# Fitting a nanobody to a DUF5703 family protein

The surface covered by this nanobody ran from a strand, through a tryptophan-bearing loop, and along one face of a helix. It belonged to our target, a DUF5703 family protein from Propionibacteriaceae.

Target sequence: MSGAEFEVGQINLPRWVTNKQVQRVLTDQAEHGGWELMRLRQYRDGSRQAWLRRKIIKVRPTLYA

Starting nanobody: DVQLVESGGGLVQPGGSLRLSCAASGFTVSTAIMGWFRQAPGKEREFIGAIDAHGDSTFYAVSVKGRFTISRDNSKNTLYLQMNSLRPEDTAVYYCAAVVIDLSGISVSEYWGQGTLVTVSS

In silico complex, binder last:
Amino acid sequence: MSGAEFEVGQINLPRWVTNKQVQRVLTDQAEHGGWELMRLRQYRDGSRQAWLRRKIIKVRPTLYA
Amino acid sequence: DVQLVESGGGLVQPGGSLRLSCAASGFTVSTAIMGWFRQAPGKEREFIGAIDAHGDSTFYAVSVKGRFTISRDNSKNTLYLQMNSLRPEDTAVYYCAAVVIDLSGISVSEYWGQGTLVTVSS
């Protein structure tokens, strides 16, 4: 599959925030950071843990002659 | 510093209407997921409904759907709850809440107001 590199982040969400609302925020973040929802786990108290990823954009120095 | 201040509570007769306001400072309401909760004496806090960030999509608890409407005025940085067809069981302290997701630091902050009392009684 693709060899693209990603960085991963994690956030905790209270139970009253819906998955759709979180996805809306992450979609808007494409303009500001490129994070996307990778995984969501729900706990017994209704809270959730979301794992986010974004592609690592490596900017390599260019030597000028 | 973040602050949420609810107002507009009071005494109203059954079948009446009331509009609550939640004035926000320290963040922009359009960038937050915002919601309303209520708590009657001796009971657990109950979710009323929420409005998403950056849009006007709303979601309501079954107990209030069709009677309550959440809206946002971005120019006033204020969240509203319009309550219609009020019943005695709607008597509670109503709280405004906000969730701010900041992906620059991969953080989630949850803020709450101090509440405004609504009493529905004949």

Every structure and binding effect here came from computation, not measurement. Numbering is sequential along each chain and follows no antibody scheme.

At the start, binder F37, F47, A50, A97 and V99 surrounded target W16, while the rest of the CDR3 loop reached across the helix and strand.

## F59R + L103R + S107R

Introducing three arginines was predicted to boost binding, and this variant became the running best. In CDR2, F59 had only brushed target T18, whereas R59 rested against it and hydrogen-bonded to the target W16 backbone. In CDR3, position 103 left target L26, Q29 and W35 for H32, while 107 stayed peripheral.

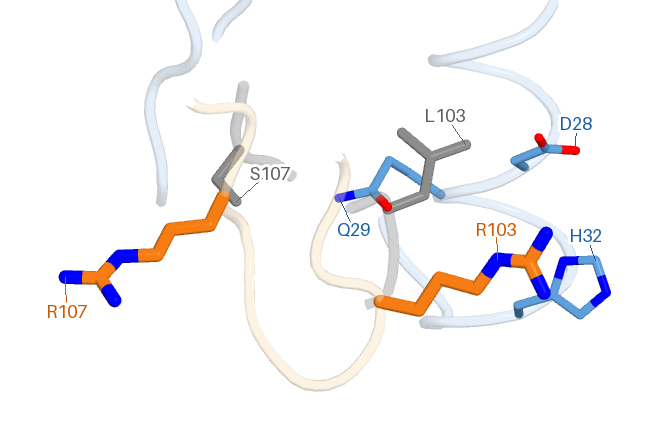
L103R and S107R near target D28, Q29 and H32, with the old binder overlaid on the new pose, old side chains gray, new ones orange and target residues blue. These views use one predicted model apiece and draw its polar contacts as dashes; the text counts only contacts that most of the models share.

## G105L + I106T

This CDR3 pair was predicted to bind worse. Unlike glycine, L105 settled against target L26, W35 and L52, but T106 gave up isoleucine's packing with target G9, I11, W35 and L52. Shifting the hydrophobic bulk along the loop was apparently a poor trade.

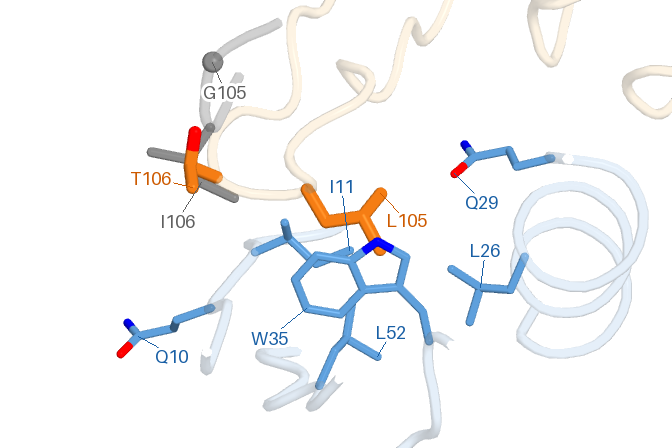
G105L and I106T, overlaid near target I11, L26, W35 and L52.

## I33R

With arginine at this CDR1 position, the nanobody was far less likely to bind, by the model. I33 had nestled against target W16, V17 and Q21. The variant could not be placed reliably, so we can only infer that a long, charged side chain suited this largely nonpolar spot poorly.

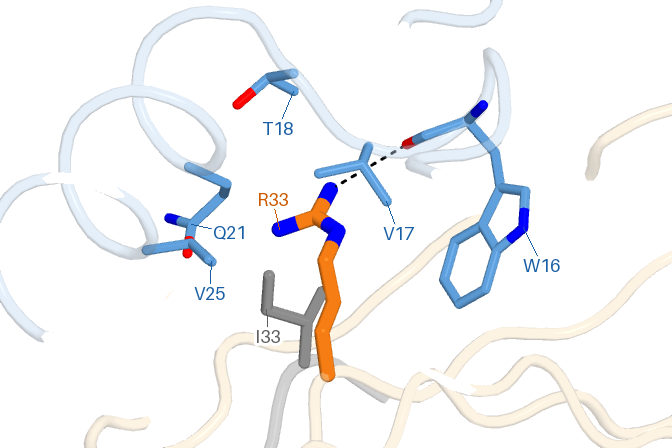
I33R with target W16, V17 and Q21.

## G105V + I106A

Valine and alanine here were predicted to stabilize the complex, and both were carried forward. V105 only grazed target W35, and A106 kept just W35 among isoleucine's partners. However, the backbones of binder D102 and S104 gained hydrogen bonds to target Q29 and R54, respectively. Perhaps the pair let CDR3 seat its main chain better.

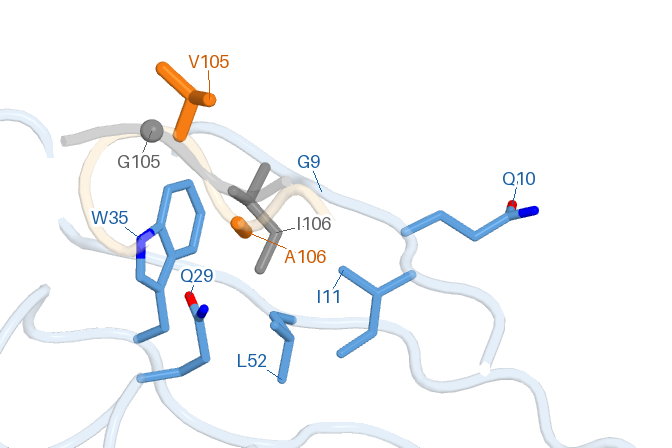
G105V and I106A near target I11, Q29, W35 and L52.

## M34F + D52N + A106M

Together, these changes were predicted to be deleterious. CDR1 position 34 remained marginal. In CDR2, N52 lost aspartate's hydrogen bond to target Q21 and salt bridge with target R24. M106 reached widely, including to target I11, L26 and L52, but binder R103 lost its salt bridge with target D28. The added packing seemingly failed to offset the polar losses.

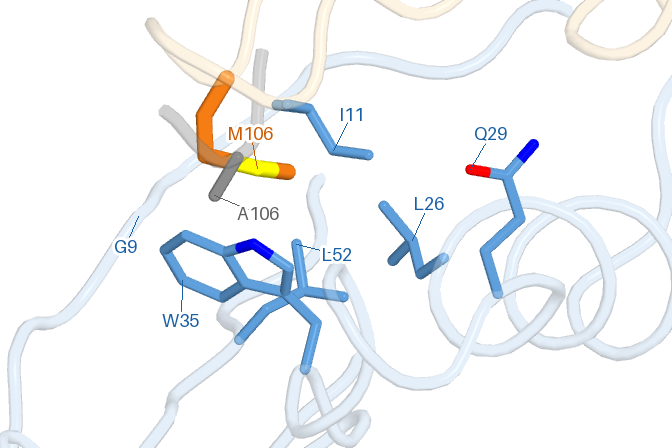
A106M among target G9, I11, L26, W35 and L52.

## A106S

Serine was predicted to be neutral, so the running best kept alanine. S106 still leaned on target W35 and added a hydrogen bond to target Q29, while the binder D102 backbone lost its own bond to that glutamine, plausibly an even exchange.

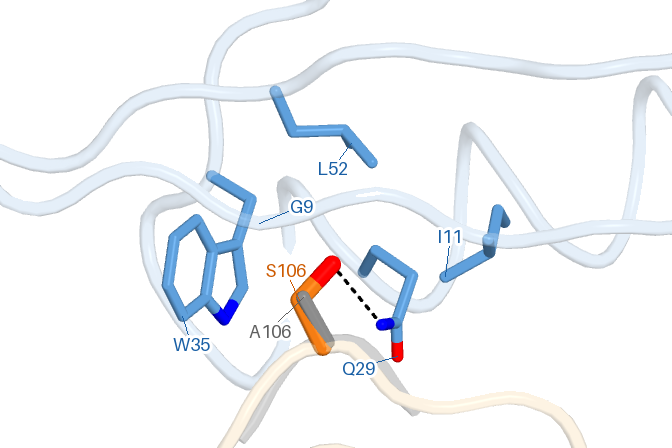
A106S beside target Q29 and W35.

## G35Q + D52E + A97G

This combination was predicted to destabilize the complex greatly. Binder G35 in CDR1 and A97 in CDR3 had bordered target W16, and binder D52 had engaged target Q21 and R24. No dependable structure emerged, so contacts could not reveal which change mattered.

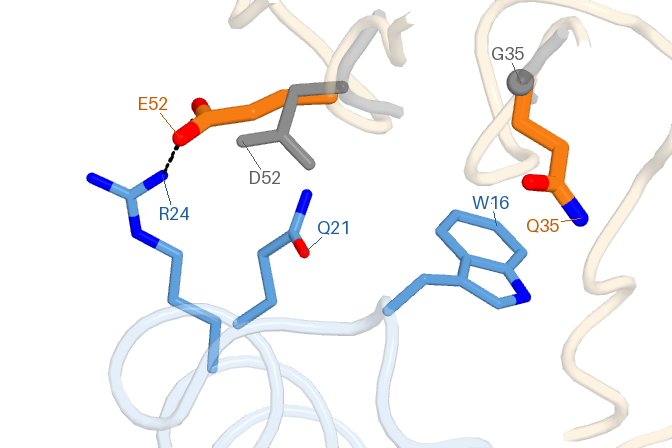
G35Q and D52E with target W16, Q21 and R24.

## R103L

Restoring leucine was predicted to diminish binding sharply. Binder R103 had lain against target D28 and H32, forming a salt bridge with the aspartate. Leucine returned to target L26, Q29 and W35. Because this change came alone, it suggested that charge pairing on the helix was worth much more here than hydrophobic packing.

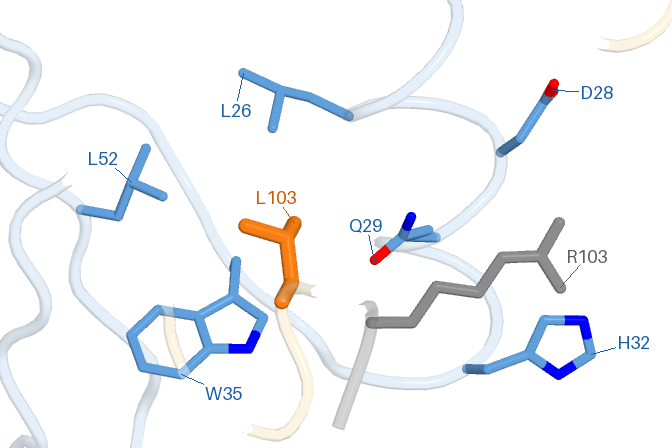
R103L near target L26, D28, Q29, H32 and W35.

## I33T + R107D + E110L

This variant was predicted to bind far worse. T33 hydrogen-bonded to target Q21 but let go of target V17, and binder D52 lost its polar links to target Q21 and R24. In CDR3, D107 stayed on the fringe, while leucine's side chain could not replace E110's hydrogen bond to target W16.

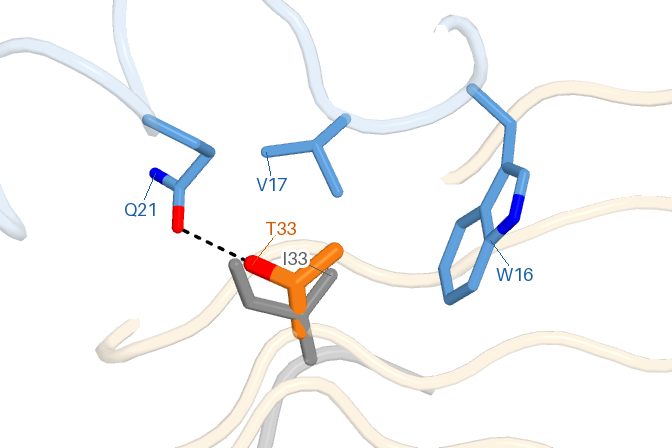
I33T beside target W16, V17 and Q21.

## R59F + R107M

Replacing these arginines made the nanobody less likely to bind, by the model. F59 still met target T18 but lacked the hydrogen bond to the target W16 backbone. Position 107 merely skimmed target I11 either way, making the lost bond the likelier, though unproven, cause.

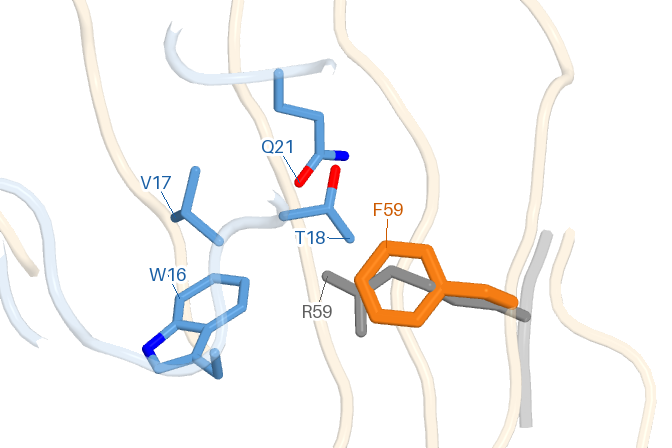
R59F near target W16 and T18.

## V105N

Asparagine at this CDR3 position was predicted to be beneficial and joined the running best. N105 itself made only glancing contact with target Q29, W35 and R54, much as valine had with W35. Its neighbors S104 and A106, though, gained backbone hydrogen bonds to target W35 and Q29, respectively, suggesting an effect on loop shape.

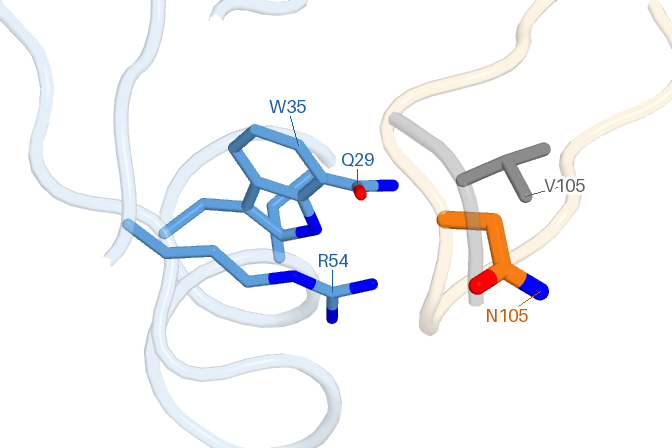
V105N with target Q29, W35 and R54.

## R103L + S104G + R107S

These CDR3 changes were predicted to be strongly deleterious. L103 again exchanged the salt bridge with target D28 for packing around target L26 and W35. G104 lost serine's hydrogen bonds with target H32, W35 and R54, and S107 made no lasting contact. Glycine may also have loosened the loop.

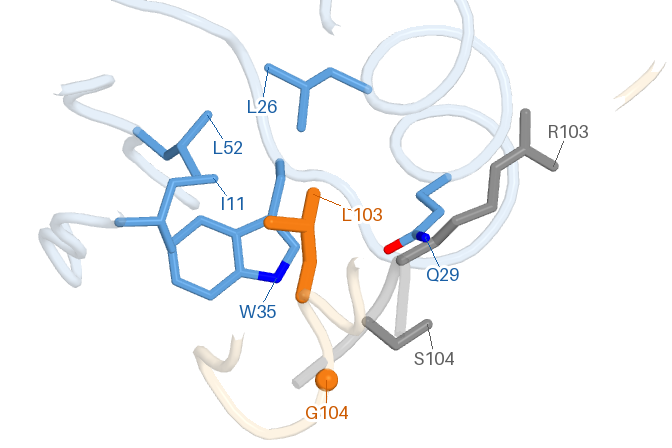
R103L and S104G, overlaid near target L26, Q29, W35 and L52.

## A50V

Enlarging this CDR2 residue was predicted to destabilize the complex. Valine touched target W16 as alanine had, but binder I33 lost its contact with that tryptophan, and binder D52 its hydrogen bond to target Q21. The branched side chain probably crowded a snug site.

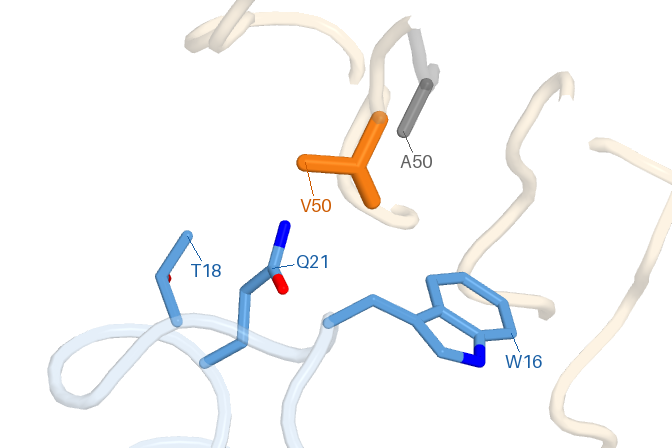
A50V near target W16, T18 and Q21.

## R103N + V108N

Two asparagines in CDR3 were predicted to diminish binding. N103 hydrogen-bonded to target Q29 but forfeited the salt bridge with target D28. N108 traded valine's contact with target L13 for N12, bonding to its backbone. Binder A97 and V99 also slipped from target W16 and V17, respectively, and the new hydrogen bonds evidently did not compensate.

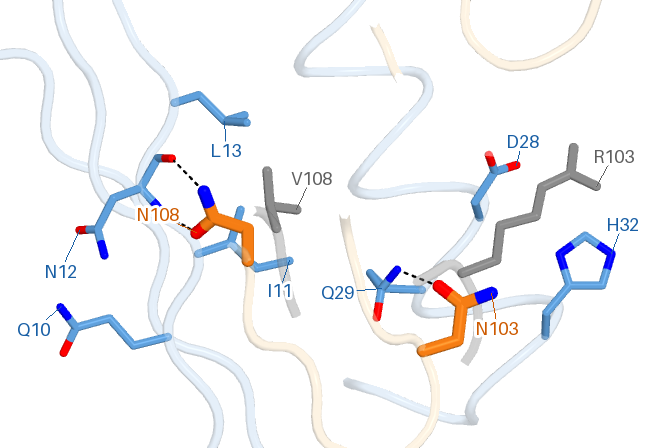
R103N and V108N with target N12, L13, D28 and Q29.

## I33Q + R59W + N105V

By the model, this variant was much less likely to bind. Q33 no longer packed against target Q21, which W59 now reached while retaining the bond to the target W16 backbone. With valine back at 105, the backbone bonds gained alongside asparagine disappeared. How much each change contributed remained unclear.

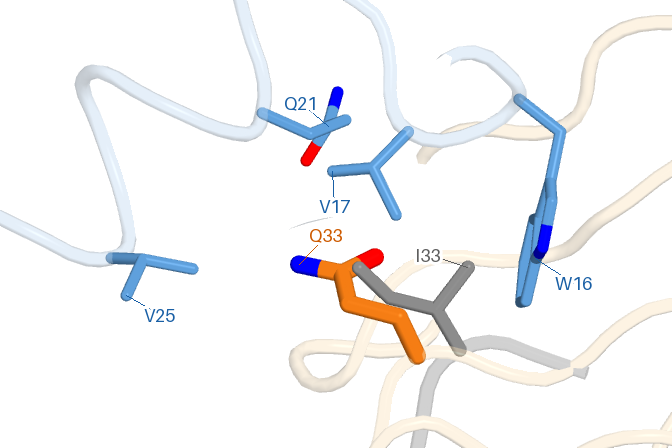
I33Q beside target W16, V17 and Q21.

## R59I + N105Y

This pair was predicted to bind much worse. I59 lost the hydrogen bond to the target W16 backbone and hardly reached target T18. Y105 only brushed target W35, while binder S104 and A106 lost their backbone bonds to target W35 and Q29. Both CDR2 and CDR3 may have paid a price.

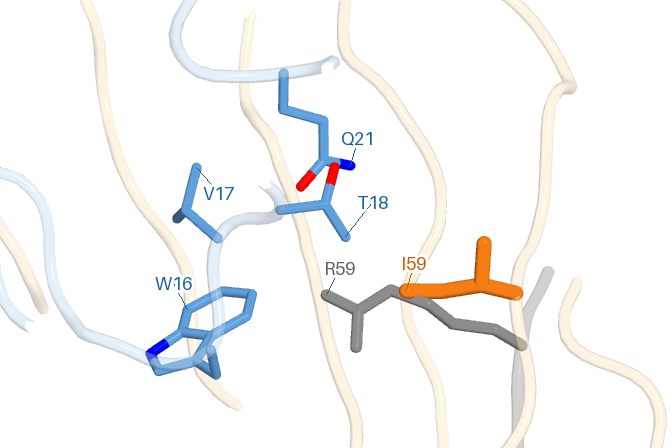
R59I near target W16 and T18.

## V99W + V108H

Placing these rings in CDR3 was predicted to destabilize the complex severely. V99 had fitted against target P14, W16 and V17, and V108 against target I11 and L13. Crowding was a plausible cause, but there was no trustworthy structure to confirm it.

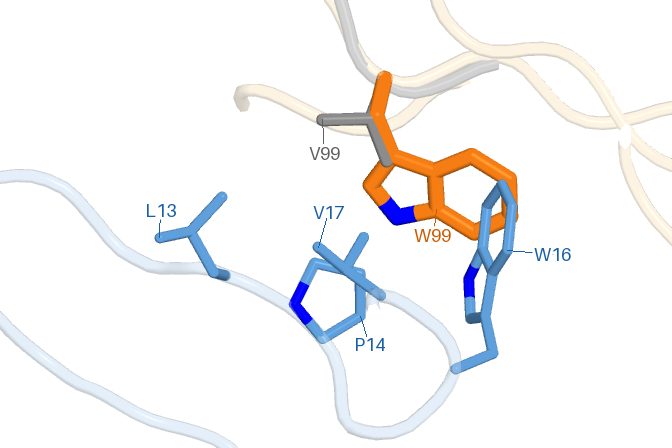
V99W, laid onto the earlier design's pose, with target L13, P14, W16 and V17.

## The final design and what the target wanted

The overall best carried F59R + L103R + G105N + I106A + S107R. It was predicted to bind far better than the start, with a confidently modelled interface.

Final sequence: DVQLVESGGGLVQPGGSLRLSCAASGFTVSTAIMGWFRQAPGKEREFIGAIDAHGDSTRYAVSVKGRFTISRDNSKNTLYLQMNSLRPEDTAVYYCAAVVIDRSNARVSEYWGQGTLVTVSS

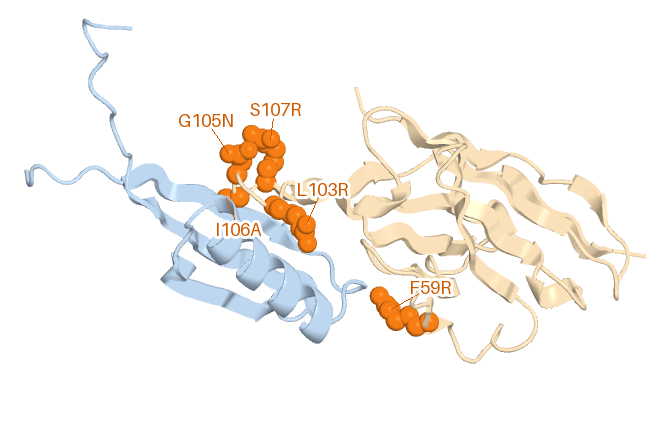
The whole final complex, with the target pale blue, the binder pale orange and side chains that differ from the start as orange spheres.

The predictions favored a close nonpolar cradle for target W16, built from binder I33, F37, F47, A50, A97 and V99 and edged by hydrogen bonds from R59 and E110. Binder D52 supplied a polar partner for target Q21, while hydrophobic I101 covered target V25, and V108 covered target I11 and L13.

In CDR3, they favored arginine at 103 facing target D28, serine at 104, asparagine at 105 and a small residue, alanine or serine, at 106. In the final design, this stretch hydrogen-bonded through its backbone to target Q29, W35 and R54.

They argued against arginine at binder position 33, extra bulk at 50 and probably elsewhere in the cradle, and hydrophobic packing bought at the cost of the salt bridge to target D28 or the loop's backbone hydrogen bonds.